Student: The target is a CinA C-terminal domain-containing protein from Omphalotaceae: MSFLTPTLKLLASEIASLLILRNETLSIAETACGGLMSAAILSVPGTSKCFQGGMAAYSLESRITFLGWTKEDLENYRGPTEQIALNLALHLRSTLSSTWCLSESGICGPTRPDVWRKEIKGPGYCAYGLVGGRGVVGAEGKGDASVPLQTSKEIDVPQPKTREENMVAFAEEGLRFLLDTLKAQSVQ

The starting nanobody, numbered sequentially along its chain, is: QWQLVESGGGLVQAGGSLRLSCTASGFTFSSHVMAWYRQTAGNEREWVAFILTDSSTTYAKSVKGRFTISRDNAKNTVYLQMNSLKPEDTAVYYCATARFYRDLGIADIYWGQGTPVTVSS

Tutor: All structures and binding effects here are computed predictions, not measurements.

Student: What does changing the binder's alanine 107 to serine, in CDR3, do?

Tutor: Computed binding stays about level. Serine keeps alanine's contact with target Gly46 and adds a hydrogen bond to its backbone, without evident benefit. The starting design remains our reference.

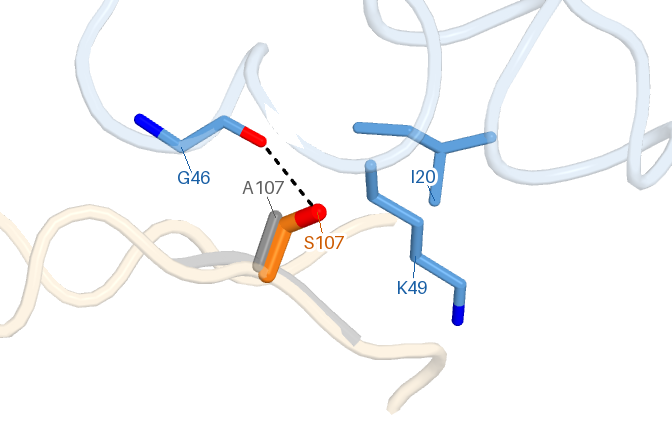
Alanine 107 to serine, with the old side chain gray, the new one orange, and target Ile20, Gly46 and Lys49 blue. In every panel, a dashed line is a polar contact in that particular model; the text follows the consensus of the predictions, so the two can differ.

Student: And phenylalanine 100 to valine, in the same loop?

Tutor: The variant underperforms badly in silico. The ring lies against target Ala16, Ile20 and Val44, and valine may be too short to cover that hydrophobic patch. No reliable binding arrangement emerges.

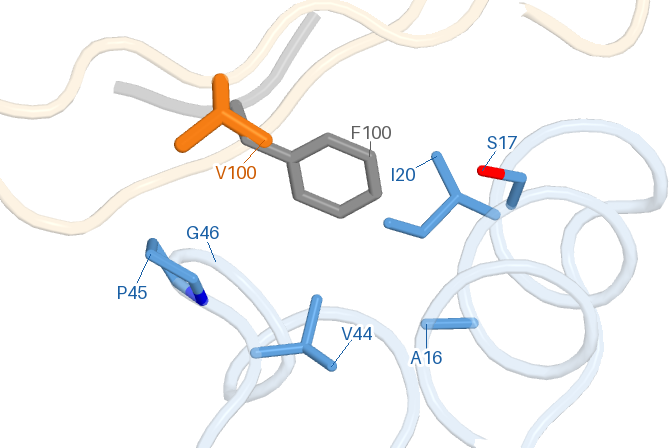
Phenylalanine 100 to valine, near target Ala16, Ile20 and Val44.

Student: What about threonine 58 to tryptophan, in CDR2?

Tutor: Computed binding drops steeply. Threonine touches target Lys183 and hydrogen-bonds to its backbone. Tryptophan is perhaps too bulky here, though the complex is too uncertain to show its contacts.

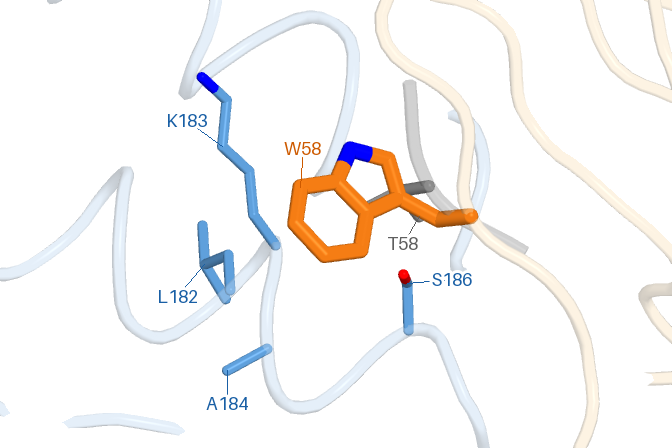
Threonine 58 to tryptophan, beside target Leu182, Lys183, Ala184 and Ser186.

Student: How does phenylalanine 100 to leucine fare?

Tutor: The modelled interaction gets much weaker, and the binder cannot be placed confidently. Since neither leucine nor valine substitutes for the ring, the patch around target Val44 seems to need its size or flat shape as well as hydrophobicity.

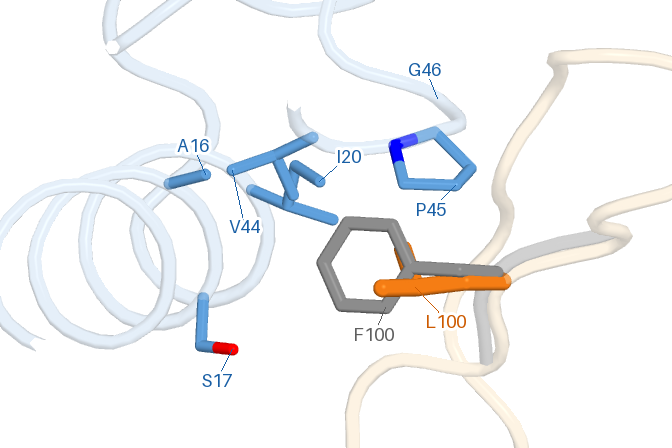
Phenylalanine 100 to leucine, near target Ala16, Ile20 and Val44.

Student: And alanine 98 to valine, in CDR3?

Tutor: This variant outperforms the reference in silico and replaces it. Alanine contacts target Ser17 and Ile20, while valine also reaches Leu21, probably filling space against the helix. Elsewhere, binder Asp108 gains a salt bridge to target Lys49, and binder Phe100 loses contact with Ile20.

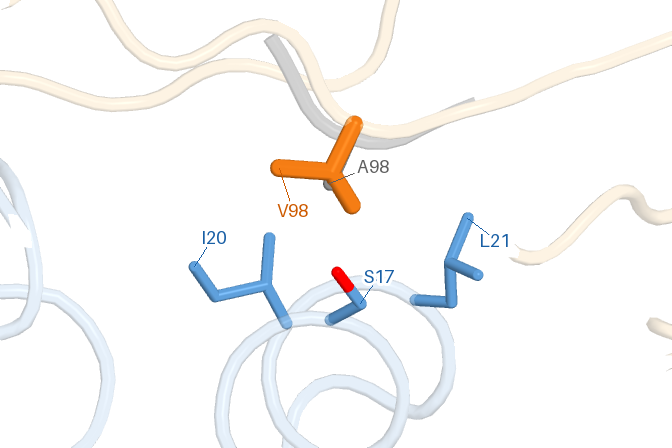
Alanine 98 to valine, with target Ser17, Ile20 and Leu21.

Student: With Val98 in place, what does alanine 107 to histidine do?

Tutor: Computed binding goes down sharply. Histidine extends beyond target Gly46 to Ile20 and Lys49, and hydrogen-bonds to the Gly46 backbone. Meanwhile, binder Phe100 trades target Ala16 for Pro45, suggesting that the added bulk shifts the loop.

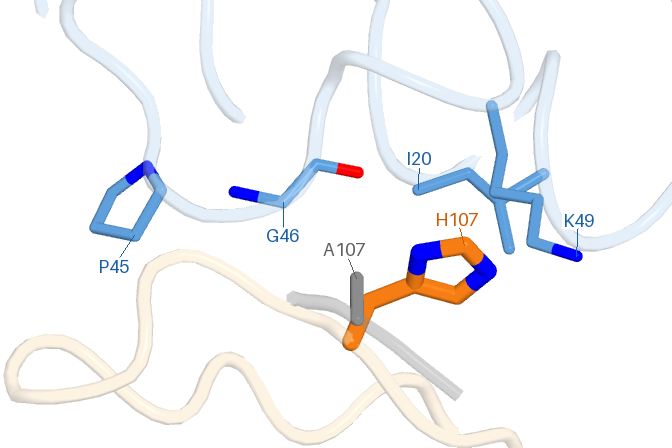
Alanine 107 to histidine, among target Ile20, Pro45, Gly46 and Lys49.

Student: What about tyrosine 59 to glutamine, in CDR2?

Tutor: The modelled interaction is essentially unchanged, so the reference stands. Tyrosine only grazes target Ser186. Glutamine hydrogen-bonds to it through the binder's backbone, which needs no particular side chain.

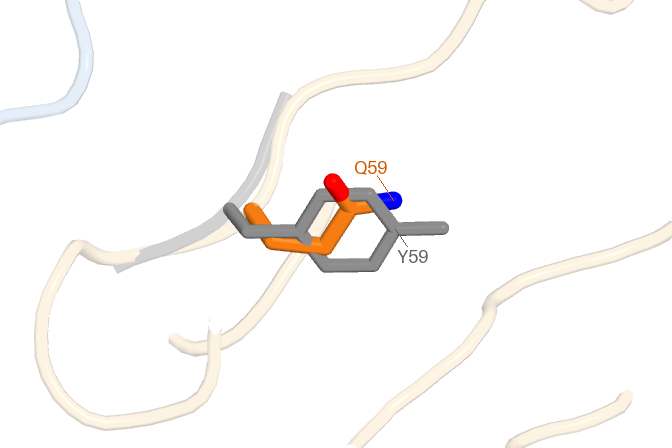
Tyrosine 59 to glutamine, with no target residue close enough to draw.

Student: And threonine 53 to phenylalanine, also in CDR2?

Tutor: Computed binding holds about steady, and the change is not kept. Threonine's side-chain hydrogen bond to target Glu14 disappears, but the backbone bond and packing persist, so the hydroxyl looks dispensable.

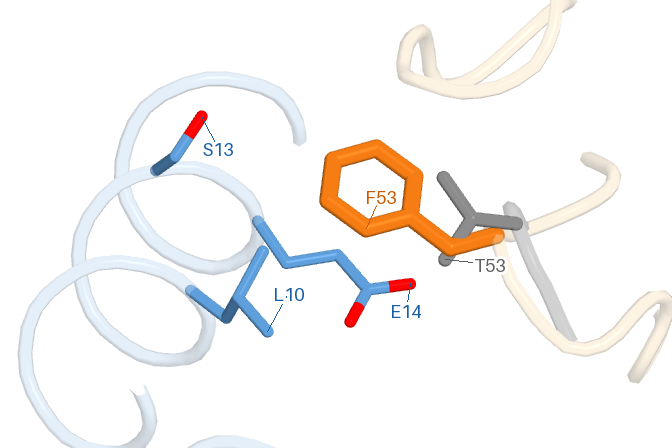
Threonine 53 to phenylalanine, beside target Leu10, Ser13 and Glu14.

Student: What happens with valine 33 to lysine, in CDR1?

Tutor: It underperforms severely in silico, leaving no trustworthy pose. Valine rests on target Ser17 and Leu21, and burying a long, charged side chain there is probably costly.

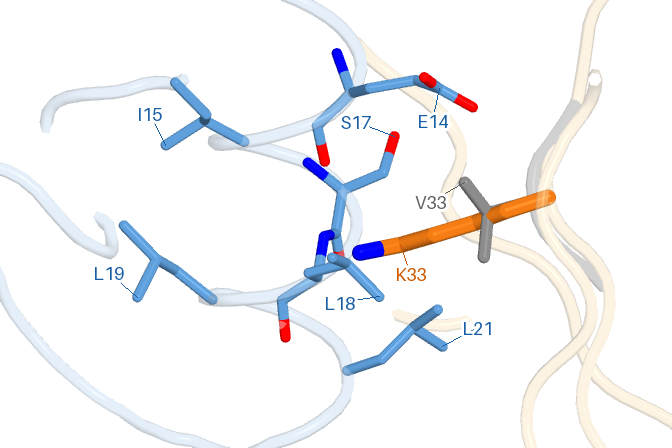
Valine 33 to lysine, laid onto the earlier design's pose, near target Glu14, Ser17, Leu18 and Leu21.

Student: And isoleucine 109 to tryptophan, in CDR3?

Tutor: The modelled interaction weakens greatly. In the reference, isoleucine sits against target Ile20 and Leu21. The variant's placement is uncertain, but a broad, rigid ring may not fit that space.

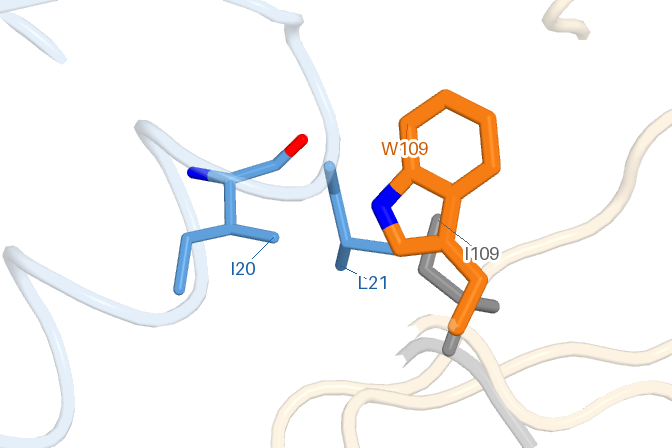
Isoleucine 109 to tryptophan, with target Ile20 and Leu21.

Student: How about aspartate 54 to asparagine, in CDR2?

Tutor: Computed binding goes down. Aspartate forms a salt bridge with target Lys183, which neutral asparagine hardly contacts. The two side chains are similar in size, so the lost charge is the likely cause.

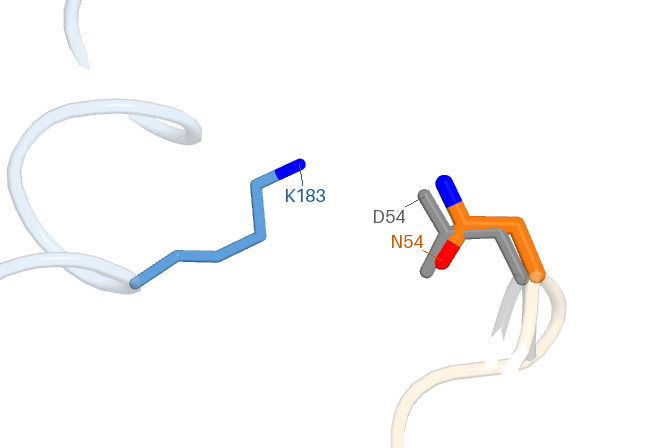
Aspartate 54 to asparagine, beside target Lys183.

Student: What does tyrosine 59 to phenylalanine do?

Tutor: It roughly matches the reference in silico, and tyrosine stays. Either ring merely brushes target Ser186, so removing the hydroxyl appears to cost little.

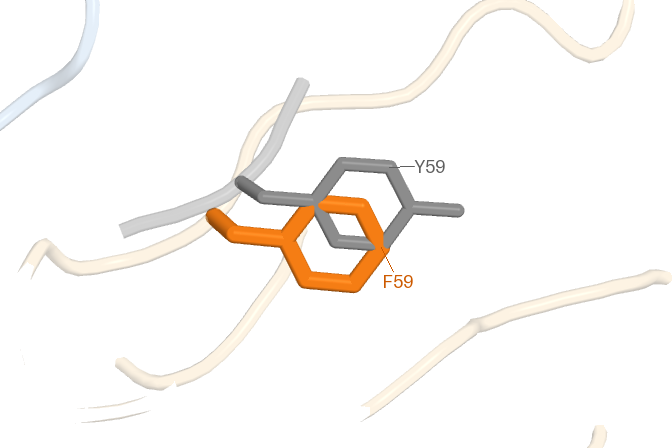
Tyrosine 59 to phenylalanine, with no target residue within drawing range.

Student: And threonine 58 to isoleucine?

Tutor: The modelled interaction gets much stronger, making this the new reference. Isoleucine gives up the hydrogen bond to target Lys183's backbone and instead nestles against Leu18 and Lys183. The binder's framework Trp47 also gains contact with target Arg22 and a backbone hydrogen bond to Gln188. Isoleucine is branched like threonine but nonpolar, which plausibly suits Leu18 and the hydrocarbon stem of the lysine.

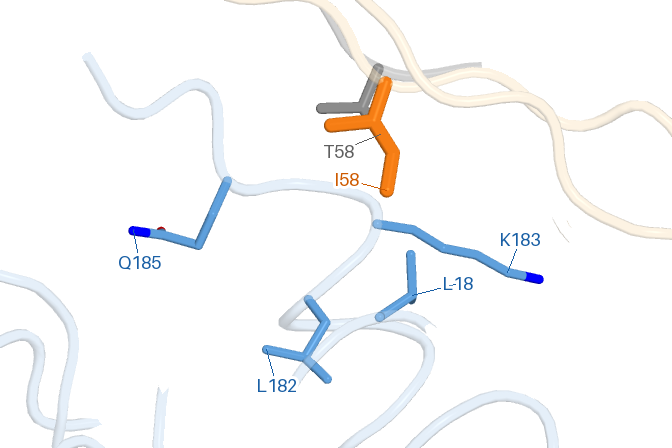
Threonine 58 to isoleucine, among target Leu18, Leu182, Lys183 and Gln185.

Student: With Val98 and Ile58 carried forward, what about arginine 102 to leucine, in CDR3?

Tutor: Computed binding falls a long way. Both side chains lie against target Pro45, so the contacts do not explain the loss.

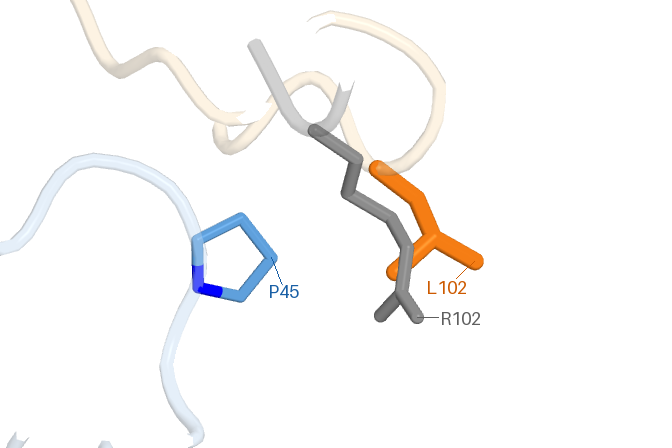
Arginine 102 to leucine, beside target Pro45.

Student: And next door, tyrosine 101 to phenylalanine?

Tutor: Computed binding hardly moves, and the reference is retained. Both rings only skim target Pro45, so the hydroxyl probably contributes little.

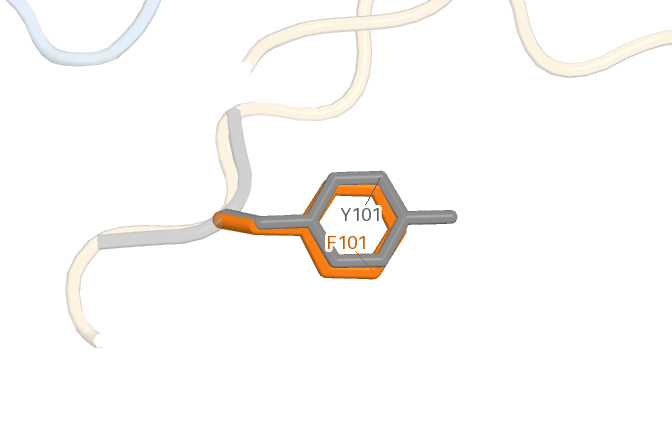
Tyrosine 101 to phenylalanine, with no target residue near enough to show.

Student: How does alanine 107 to tyrosine fare?

Tutor: It underperforms heavily in silico. Tyrosine adds target Ile20 and Lys49 to the Gly46 contact, but binder Val98 loses touch with target Ser17. As with histidine, a ring here seems to disturb neighbouring packing, whereas small serine is tolerated.

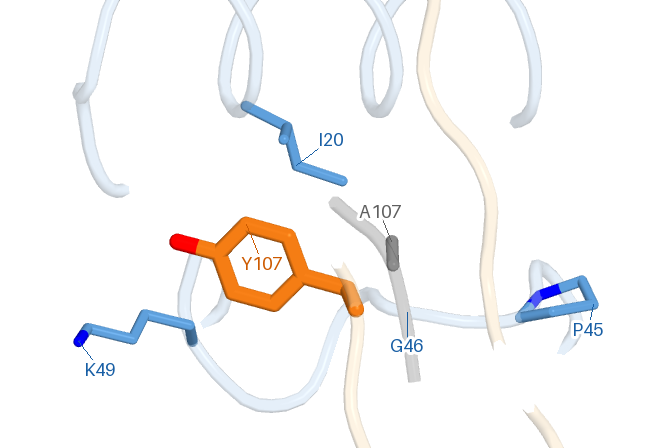
Alanine 107 to tyrosine, among target Ile20, Pro45, Gly46 and Lys49.

Student: What about isoleucine 58 to asparagine?

Tutor: The modelled interaction becomes far weaker. Asparagine restores the hydrogen bond to target Lys183's backbone but loses the packing against Leu18 and Lys183, and binder Trp47 lets go of target Arg22 and Gln188. Taken with threonine and tryptophan, this suggests that a medium-sized nonpolar side chain is worth more here than that bond.

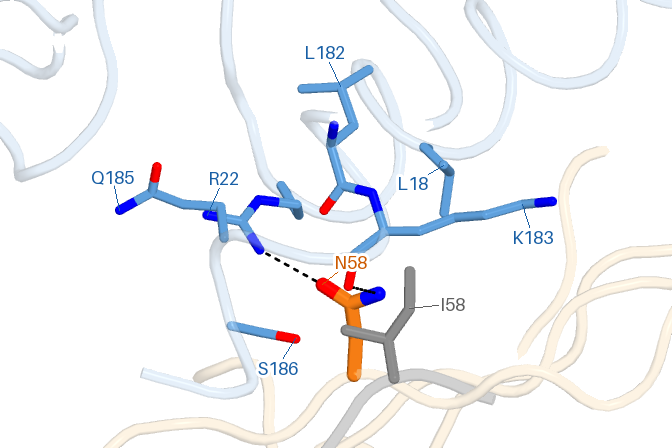
Isoleucine 58 to asparagine, near target Leu18, Arg22 and Lys183.

Student: Which design comes out best overall?

Tutor: The one combining alanine 98 to valine with threonine 58 to isoleucine, which far outperforms the start in silico and has a confidently predicted interface: QWQLVESGGGLVQAGGSLRLSCTASGFTFSSHVMAWYRQTAGNEREWVAFILTDSSTIYAKSVKGRFTISRDNAKNTVYLQMNSLKPEDTAVYYCATVRFYRDLGIADIYWGQGTPVTVSS

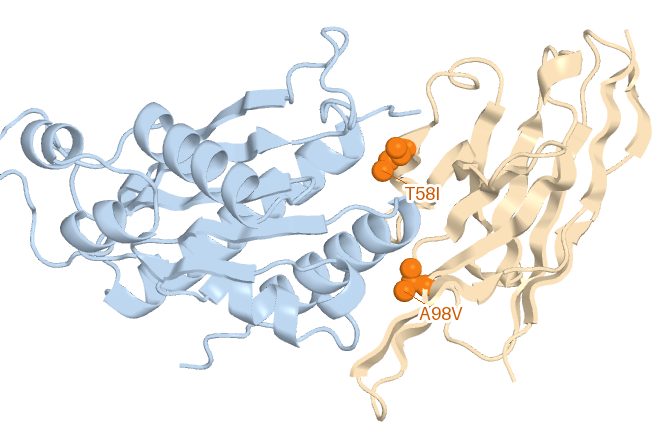
The whole final complex, with the target pale blue, the binder pale orange, and the Ile58 and Val98 side chains as orange spheres.

Student: So what does this target want from a binder?

Tutor: The predictions favor well-fitted hydrophobic cover for the target helix bearing Leu18, Ile20 and Leu21. Binder Val33, Ile58, Val98 and Ile109 supply branched nonpolar side chains there. Ala35, Tyr37, Trp47, Phe50 and Leu52 also line the binder's face, though no variant tests them.

Around that core, they favor an aromatic ring at binder position 100 against target Ala16 and Val44, a negative charge at 54 for target Lys183, and a small residue at 107 by target Gly46. Arginine is preferred to leucine at 102, for unclear reasons. Binder positions 53, 59 and 101 tolerate the changes tried.

They disfavor large rings at 58, 107 and 109, lysine at 33, smaller aliphatic residues at 100, and polar side chains at 58. Extra contacts or hydrogen bonds alone do not guarantee stronger computed binding.